Target, a Sel1 repeat family protein from Hyphomicrobiales: MGQSQAFTQDREPELNFFEMGINYSCGRQVTADLIEAHKWFNIAAMRGDLEAARRRQEIASEMSAFEIAAAQRRAREWLSVH

Starting design, a 63-residue minibinder: MLTEKEEFVYFLMVLGISKKKAEEIYSGKSPDNKELKEEFMSRLKEDGELTRAEIEATAKENQ

Predicted structure:
Amino acid sequence: MGQSQAFTQDREPELNFFEMGINYSCGRQVTADLIEAHKWFNIAAMRGDLEAARRRQEIASEMSAFEIAAAQRRAREWLSVH
Amino acid sequence: MLTEKEEFVYFLMVLGISKKKAEEIYSGKSPDNKELKEEFMSRLKEDGELTRAEIEATAKENQ
């Protein structure tokens, strides 16, 4: 009867940082949000994902300095908790 | 070897900002560049060693 994950989920989610960056960059399953995309690509790049670093560069060319500052701050805050 | 200007410019390049745009931001005419300078200073205060390591890696890539 039911929702398969709700009964057994008791641990931190397994995040695919690169895929989250992709989803937000093109609006796949979520509303497009370049600040979130940059945040997740930045986190992935800091973890060694070279393709994420390349995508970070690509989307940054379409972002304002204000948006990039916001994305950087969100990434720093996320990493400070995790 | 890196000046304060170069450190800030390379930090912005880590974030994906072009060198030319980063130098314009450094010149200090826009409210948006104040936010990036403040974020850079926060990073140096909280994680200075990591922040400088990222800057040095970016500087090496641009030689």

The site is a helical surface running from target His38, Met46 and Arg56 to a nonpolar patch (Ala65, Phe66, Ile68, Ala69) and the polar side chains of Gln72, Arg73 and Arg76. The binder meets it with helix 1, the following loop and helix 3. All structures and outcomes here are computed, not measured. Each step makes one replacement in the binder and is compared with the baseline, the best design so far.

## Step 1: L15I

Leu15, in helix 1, rests against target His38, Ile68 and Gln72, and its backbone hydrogen-bonds to His38. The predicted outcome of L15I is a loss of affinity. No reliable pose emerges, perhaps because branching next to the backbone suits this helical position poorly. Leu15 stays.

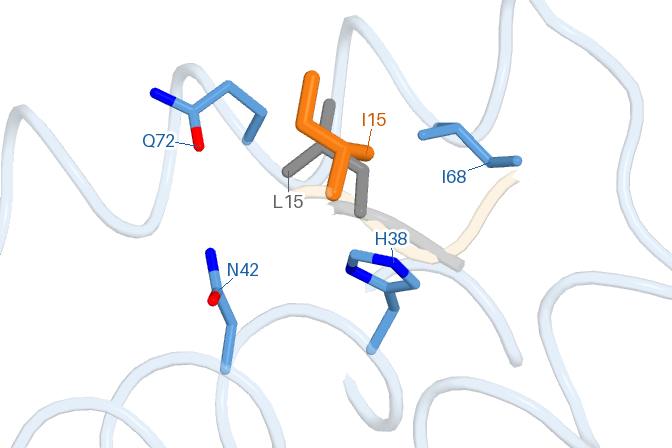
L15I overlaid on the baseline pose, with the old side chain gray, the new one orange, and target His38, Asn42, Ile68 and Gln72 blue. Dashes in these pictures mark polar contacts in a single prediction; the description keeps to bonds found in a majority of the models.

## Step 2: G16L

Loop residue Gly16 only grazes target Gln57 and Ala60. As modelled, G16L is a loss for binding. The variant cannot be placed with confidence, and the loop may need glycine's small size or backbone freedom. The baseline stands.

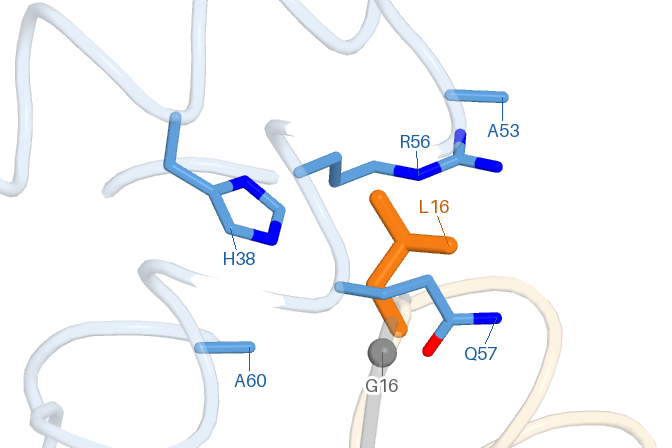
G16L overlaid on the baseline pose, near target Arg56, Gln57 and Ala60.

## Step 3: L15K

Consider L15K, which puts a charge where leucine meets target His38, Ile68 and Gln72. It is predicted to worsen binding greatly. The pose becomes uncertain, plausibly because a partly buried lysine has no acidic partner here. The replacement is dropped.

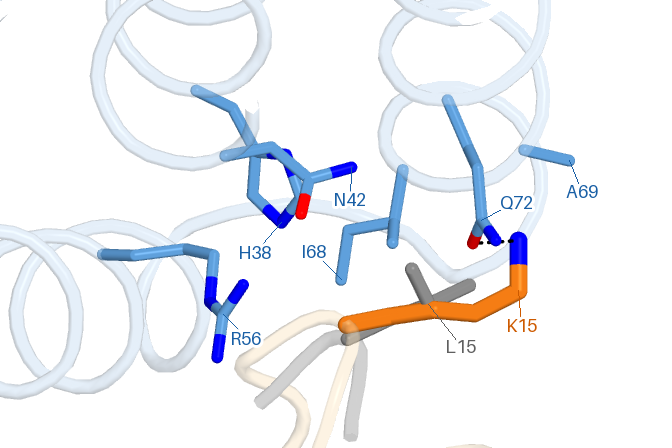
L15K among target His38, Asn42, Arg56, Ile68 and Gln72.

## Step 4: E54L

Glu54, in helix 3, makes marginal contact with target Met46. Swapping in E54L is expected to give a far weaker binder. No dependable pose results, and so faint a starting contact does not explain the size of the loss. Glu54 is retained.

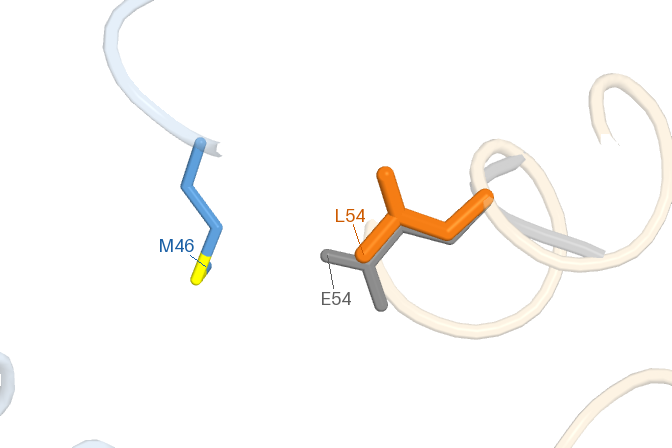
E54L overlaid on the baseline pose, beside target Met46.

## Step 5: L50M

Leu50, in helix 3, lies against target Met46. For L50M, the prediction is essentially unchanged affinity. Methionine only brushes Met46, which suggests that this contact contributes little. The baseline keeps leucine.

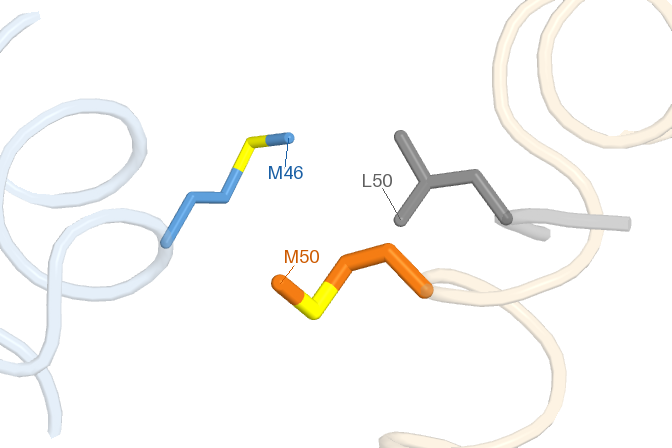
L50M beside target Met46.

## Step 6: L36R

Leu36, in helix 3, covers target Ala65 and Ala69. By the computation, L36R is a large loss for binding. The variant finds no well-defined pose, probably because alanine methyl groups cannot compensate a charge removed from water. Leu36 stays.

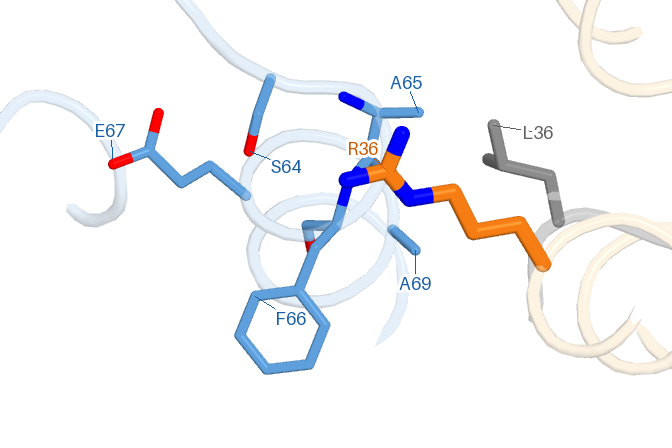
L36R overlaid on the baseline pose, facing target Ala65, Phe66 and Ala69.

## Step 7: L50A

Consider L50A, which trims the leucine lying against target Met46 to a methyl group. It is predicted to improve binding. Ala50 holds no consistent target contact, so the gain has no direct explanation, although removing nonpolar bulk may let helix 3 settle differently. L50A enters the baseline.

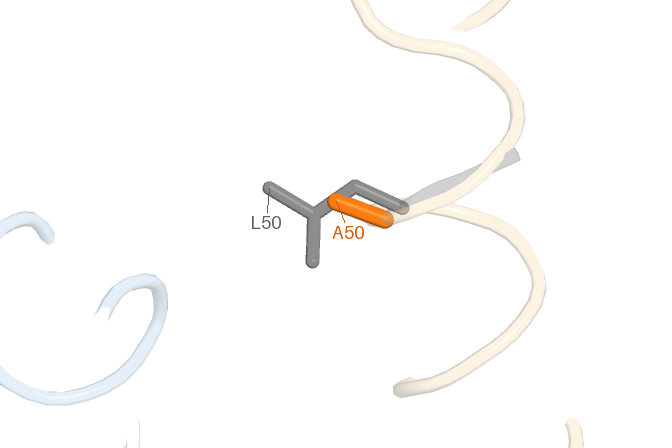
L50A with the previous binder overlaid on the new pose and no target residue near enough to draw.

## Step 8: I25P

Ile25, in helix 2, scarcely reaches target Ala65. Introducing I25P is expected to leave a much weaker binder. Its placement is unresolved. Proline lacks the amide hydrogen that a helix uses, so the likely damage is to the binder's own fold. Ile25 is kept.

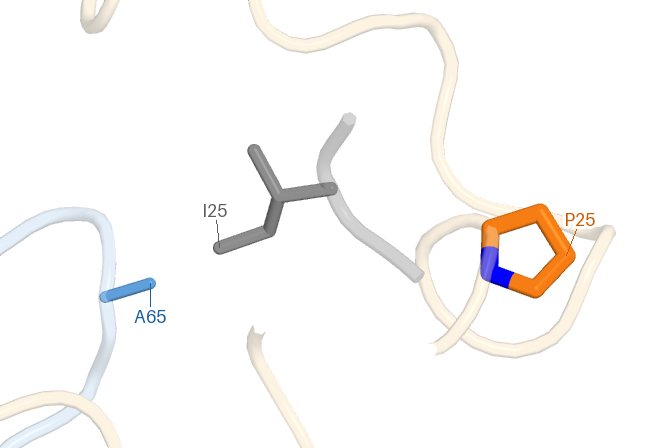
I25P overlaid on the baseline pose, near target Ala65.

## Step 9: L15F

L15F puts an aromatic ring in place of the leucine touching target His38, Ile68 and Gln72. The predicted outcome is a large gain of affinity. Phe15 keeps the backbone hydrogen bond and the packing with His38 and Gln72, and exchanges Ile68 for Asn42. Binder Glu35 and Leu36 shift from target Ala69 to Phe66, with Leu36 also gaining Ala65 and Glu35 losing a salt bridge to Arg73. The flat ring probably fills the space around His38 and Asn42 more fully. L15F joins the baseline.

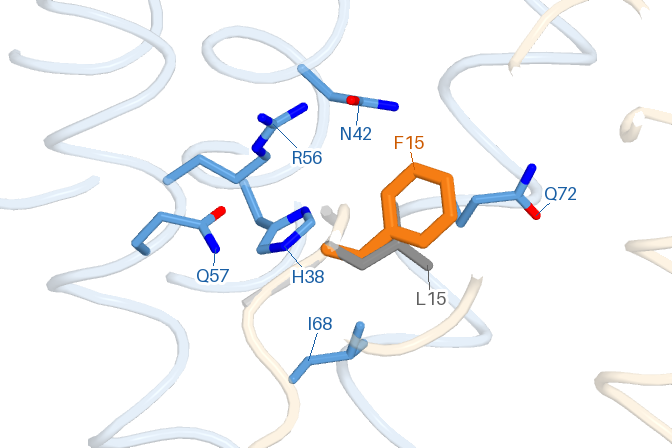
L15F among target His38, Asn42, Ile68 and Gln72.

## Step 10: D32N

Asp32, early in helix 3, sits against target Phe66. As modelled, D32N is a severe loss for binding. No trustworthy pose remains. Since asparagine has nearly the same shape, the charge seems to matter, possibly by stabilizing the start of the helix. Asp32 stays.

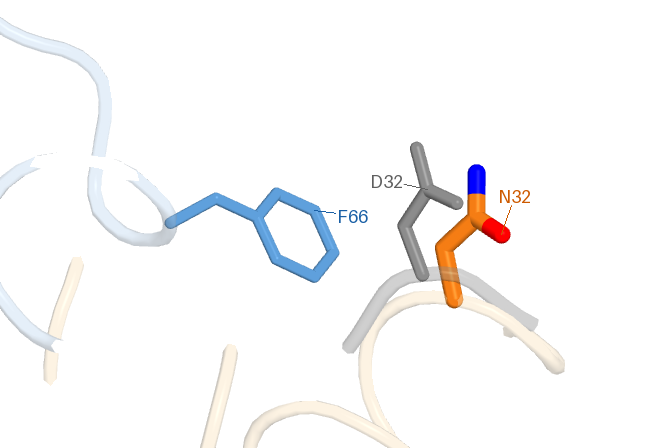
D32N overlaid on the baseline pose, beside target Phe66.

## Step 11: F15M

Consider F15M, which substitutes a flexible chain for the ring touching target His38, Asn42 and Gln72. It is predicted to worsen binding sharply. Met15 retains the backbone bond and Gln72 contact but packs against Ile68 instead of His38 and Asn42. Among other shifts, binder Leu36 returns to target Ala69, and binder Glu39 loses its salt bridge to Arg73. The ring therefore appears to help seat the wider interface, and it is kept.

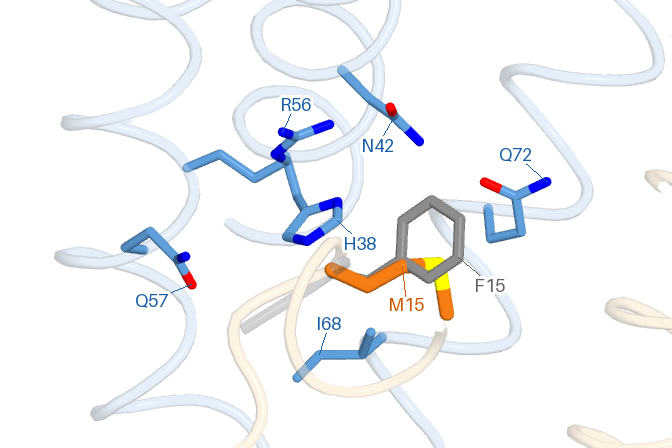
F15M among target His38, Asn42, Ile68 and Gln72.

## Step 12: E39I

Glu39, in helix 3, forms a salt bridge with target Arg73. Swapping in E39I is expected to give a stronger binder. Ile39 leans on target Phe66, while binder Glu46 takes over the pairing with Arg73. The design seems to gain nonpolar contact without leaving that arginine unpaired. E39I is carried forward.

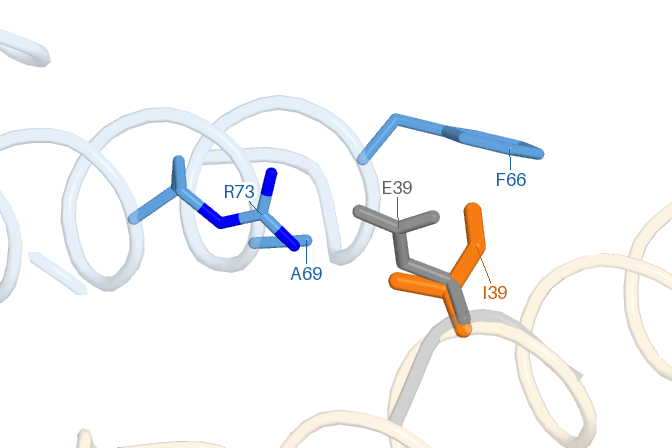
E39I near target Phe66, Ala69 and Arg73.

## Step 13: I17Y

Loop residue Ile17 packs against target Ile68. For I17Y, the prediction is a large loss of affinity. The variant has no settled pose, which may mean that tyrosine is too bulky for this spot. Ile17 stays.

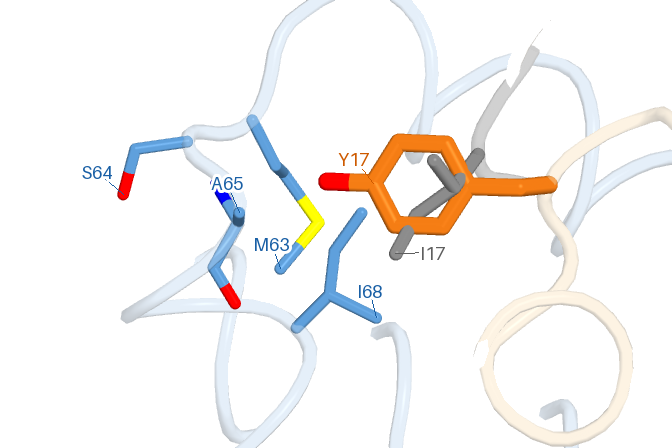
I17Y near target Met63, Ser64, Ala65 and Ile68.

## Step 14: F15S

F15S exchanges the ring contacting target His38, Asn42 and Gln72 for a small polar group. By the computation, this is a loss for binding. Ser15 keeps the backbone bond and hydrogen-bonds to Gln72, apparently too little to replace the ring's packing. In the binder's helix 3, Arg43 releases target Gln72, Phe40 meets Ala65 and Gln72, and Glu46 switches from Arg73 to Arg76. Phe15 remains.

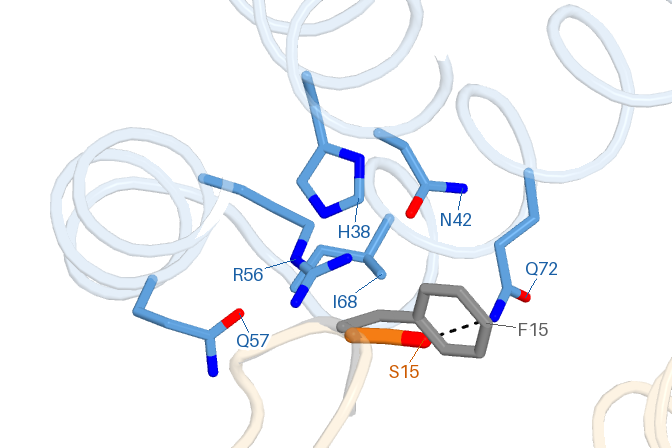
F15S among target His38, Asn42, Ile68 and Gln72.

## Step 15: E35Y

Consider E35Y, which alters a helix 3 glutamate resting on target Phe66. It is predicted to worsen binding greatly. The pose is indeterminate, and a ring here may crowd the binder residues already gathered around Phe66. Glu35 is retained.

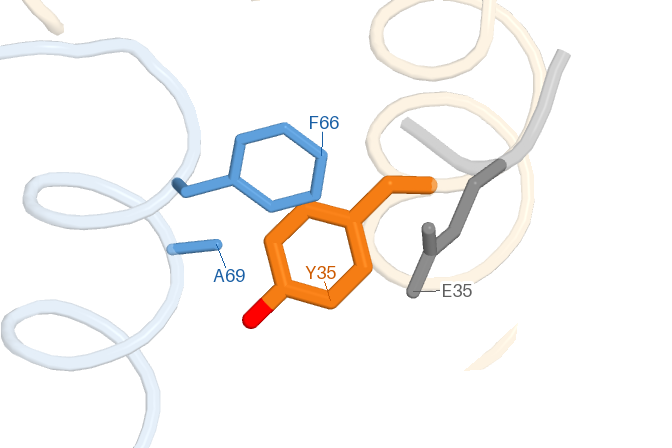
E35Y overlaid on the baseline pose, near target Phe66 and Ala69.

## Step 16: A50E

Ala50 now just skims target Met46 and Arg76. Introducing A50E is expected to leave an about equally good binder. Glu50 lies against Arg76, but binder Glu46 loses its salt bridge to Arg73, and these changes may cancel. The baseline keeps alanine.

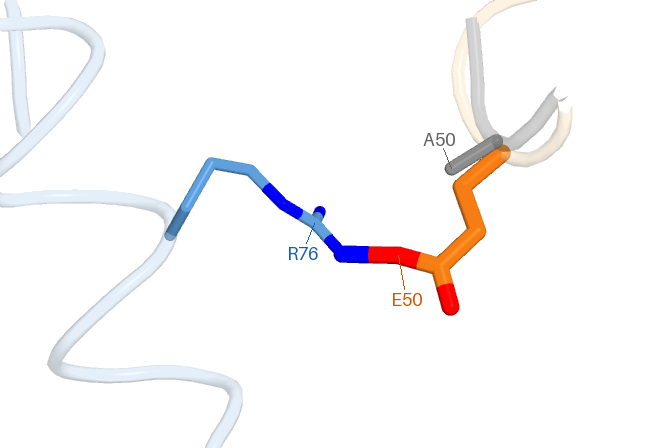
A50E beside target Arg76.

## Step 17: E46D

Glu46, in helix 3, pairs with target Arg73. The predicted outcome of E46D is little change in affinity. The shorter aspartate makes no persistent target contact, implying that this salt bridge is worth little, as is common for exposed ion pairs. Glu46 stays.

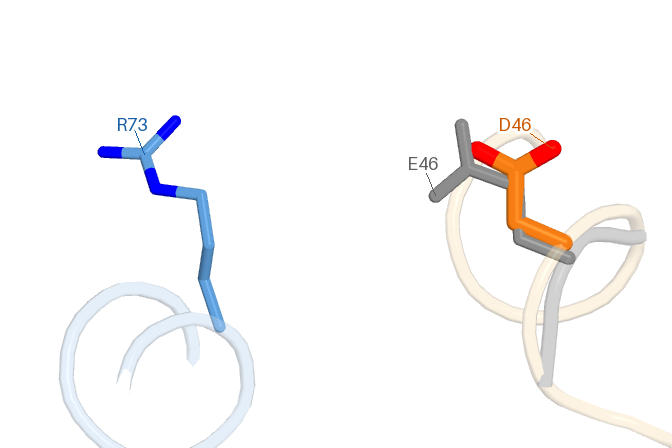
E46D beside target Arg73.

## Step 18: D47Q

Asp47, in helix 3, hydrogen-bonds to target Gln72 and lies against Arg76 in a salt bridge. As modelled, D47Q is a large loss for binding. Gln47 hardly reaches Gln72 and the pose shifts, so binder Phe15 loses its packing with His38, and Ile39 with Phe66. The aspartate probably holds the binder in register. The replacement is dropped.

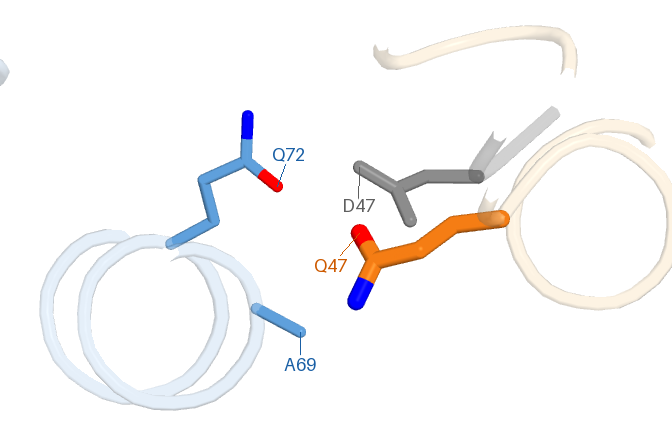
D47Q near target Ala69 and Gln72, with the previous binder overlaid on the new pose.

## Final design

The best design carries L15F, E39I and L50A: MLTEKEEFVYFLMVFGISKKKAEEIYSGKSPDNKELKEIFMSRLKEDGEATRAEIEATAKENQ

It is predicted to bind far better than the starting design, with a confidently modelled interface. Alongside the contacts above, the backbone of binder Met13 and Val14 hydrogen-bonds to target Gln57, and that of Val14 also to Arg56. Binder Phe40 covers target Ala69, Arg43 hydrogen-bonds to Gln72 and the Ala69 backbone, and Glu54 forms a salt bridge with Arg56.

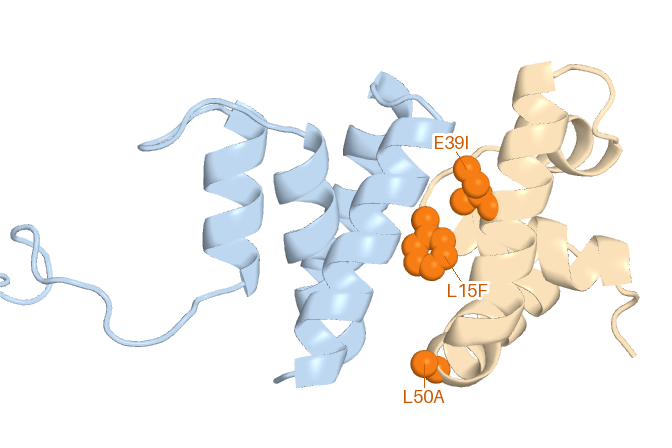
The final complex, with the target pale blue, the binder pale orange and the side chains that differ from the start as orange spheres.

## What the target favors

The predictions favor phenylalanine at binder position 15, set against target His38, Asn42 and Gln72, over every aliphatic, polar or charged alternative tried. They also favor aliphatic side chains on the nonpolar patch: binder Ile17 on target Ile68, Leu36 on Ala65 and Phe66, and Ile39 on Phe66. Binder Asp47 appears to be the polar anchor, engaging target Gln72 and Arg76. The acids at binder positions 32, 35 and 54 are likewise preferred, although each faces only one alternative. Position 46 tolerates a shorter acid, and position 50 needs no large nonpolar group.

The predictions argue against positive charge at binder positions 15 and 36, added bulk at loop positions 16 and 17, proline at position 25 in helix 2, and neutral amides in place of Asp32 or Asp47.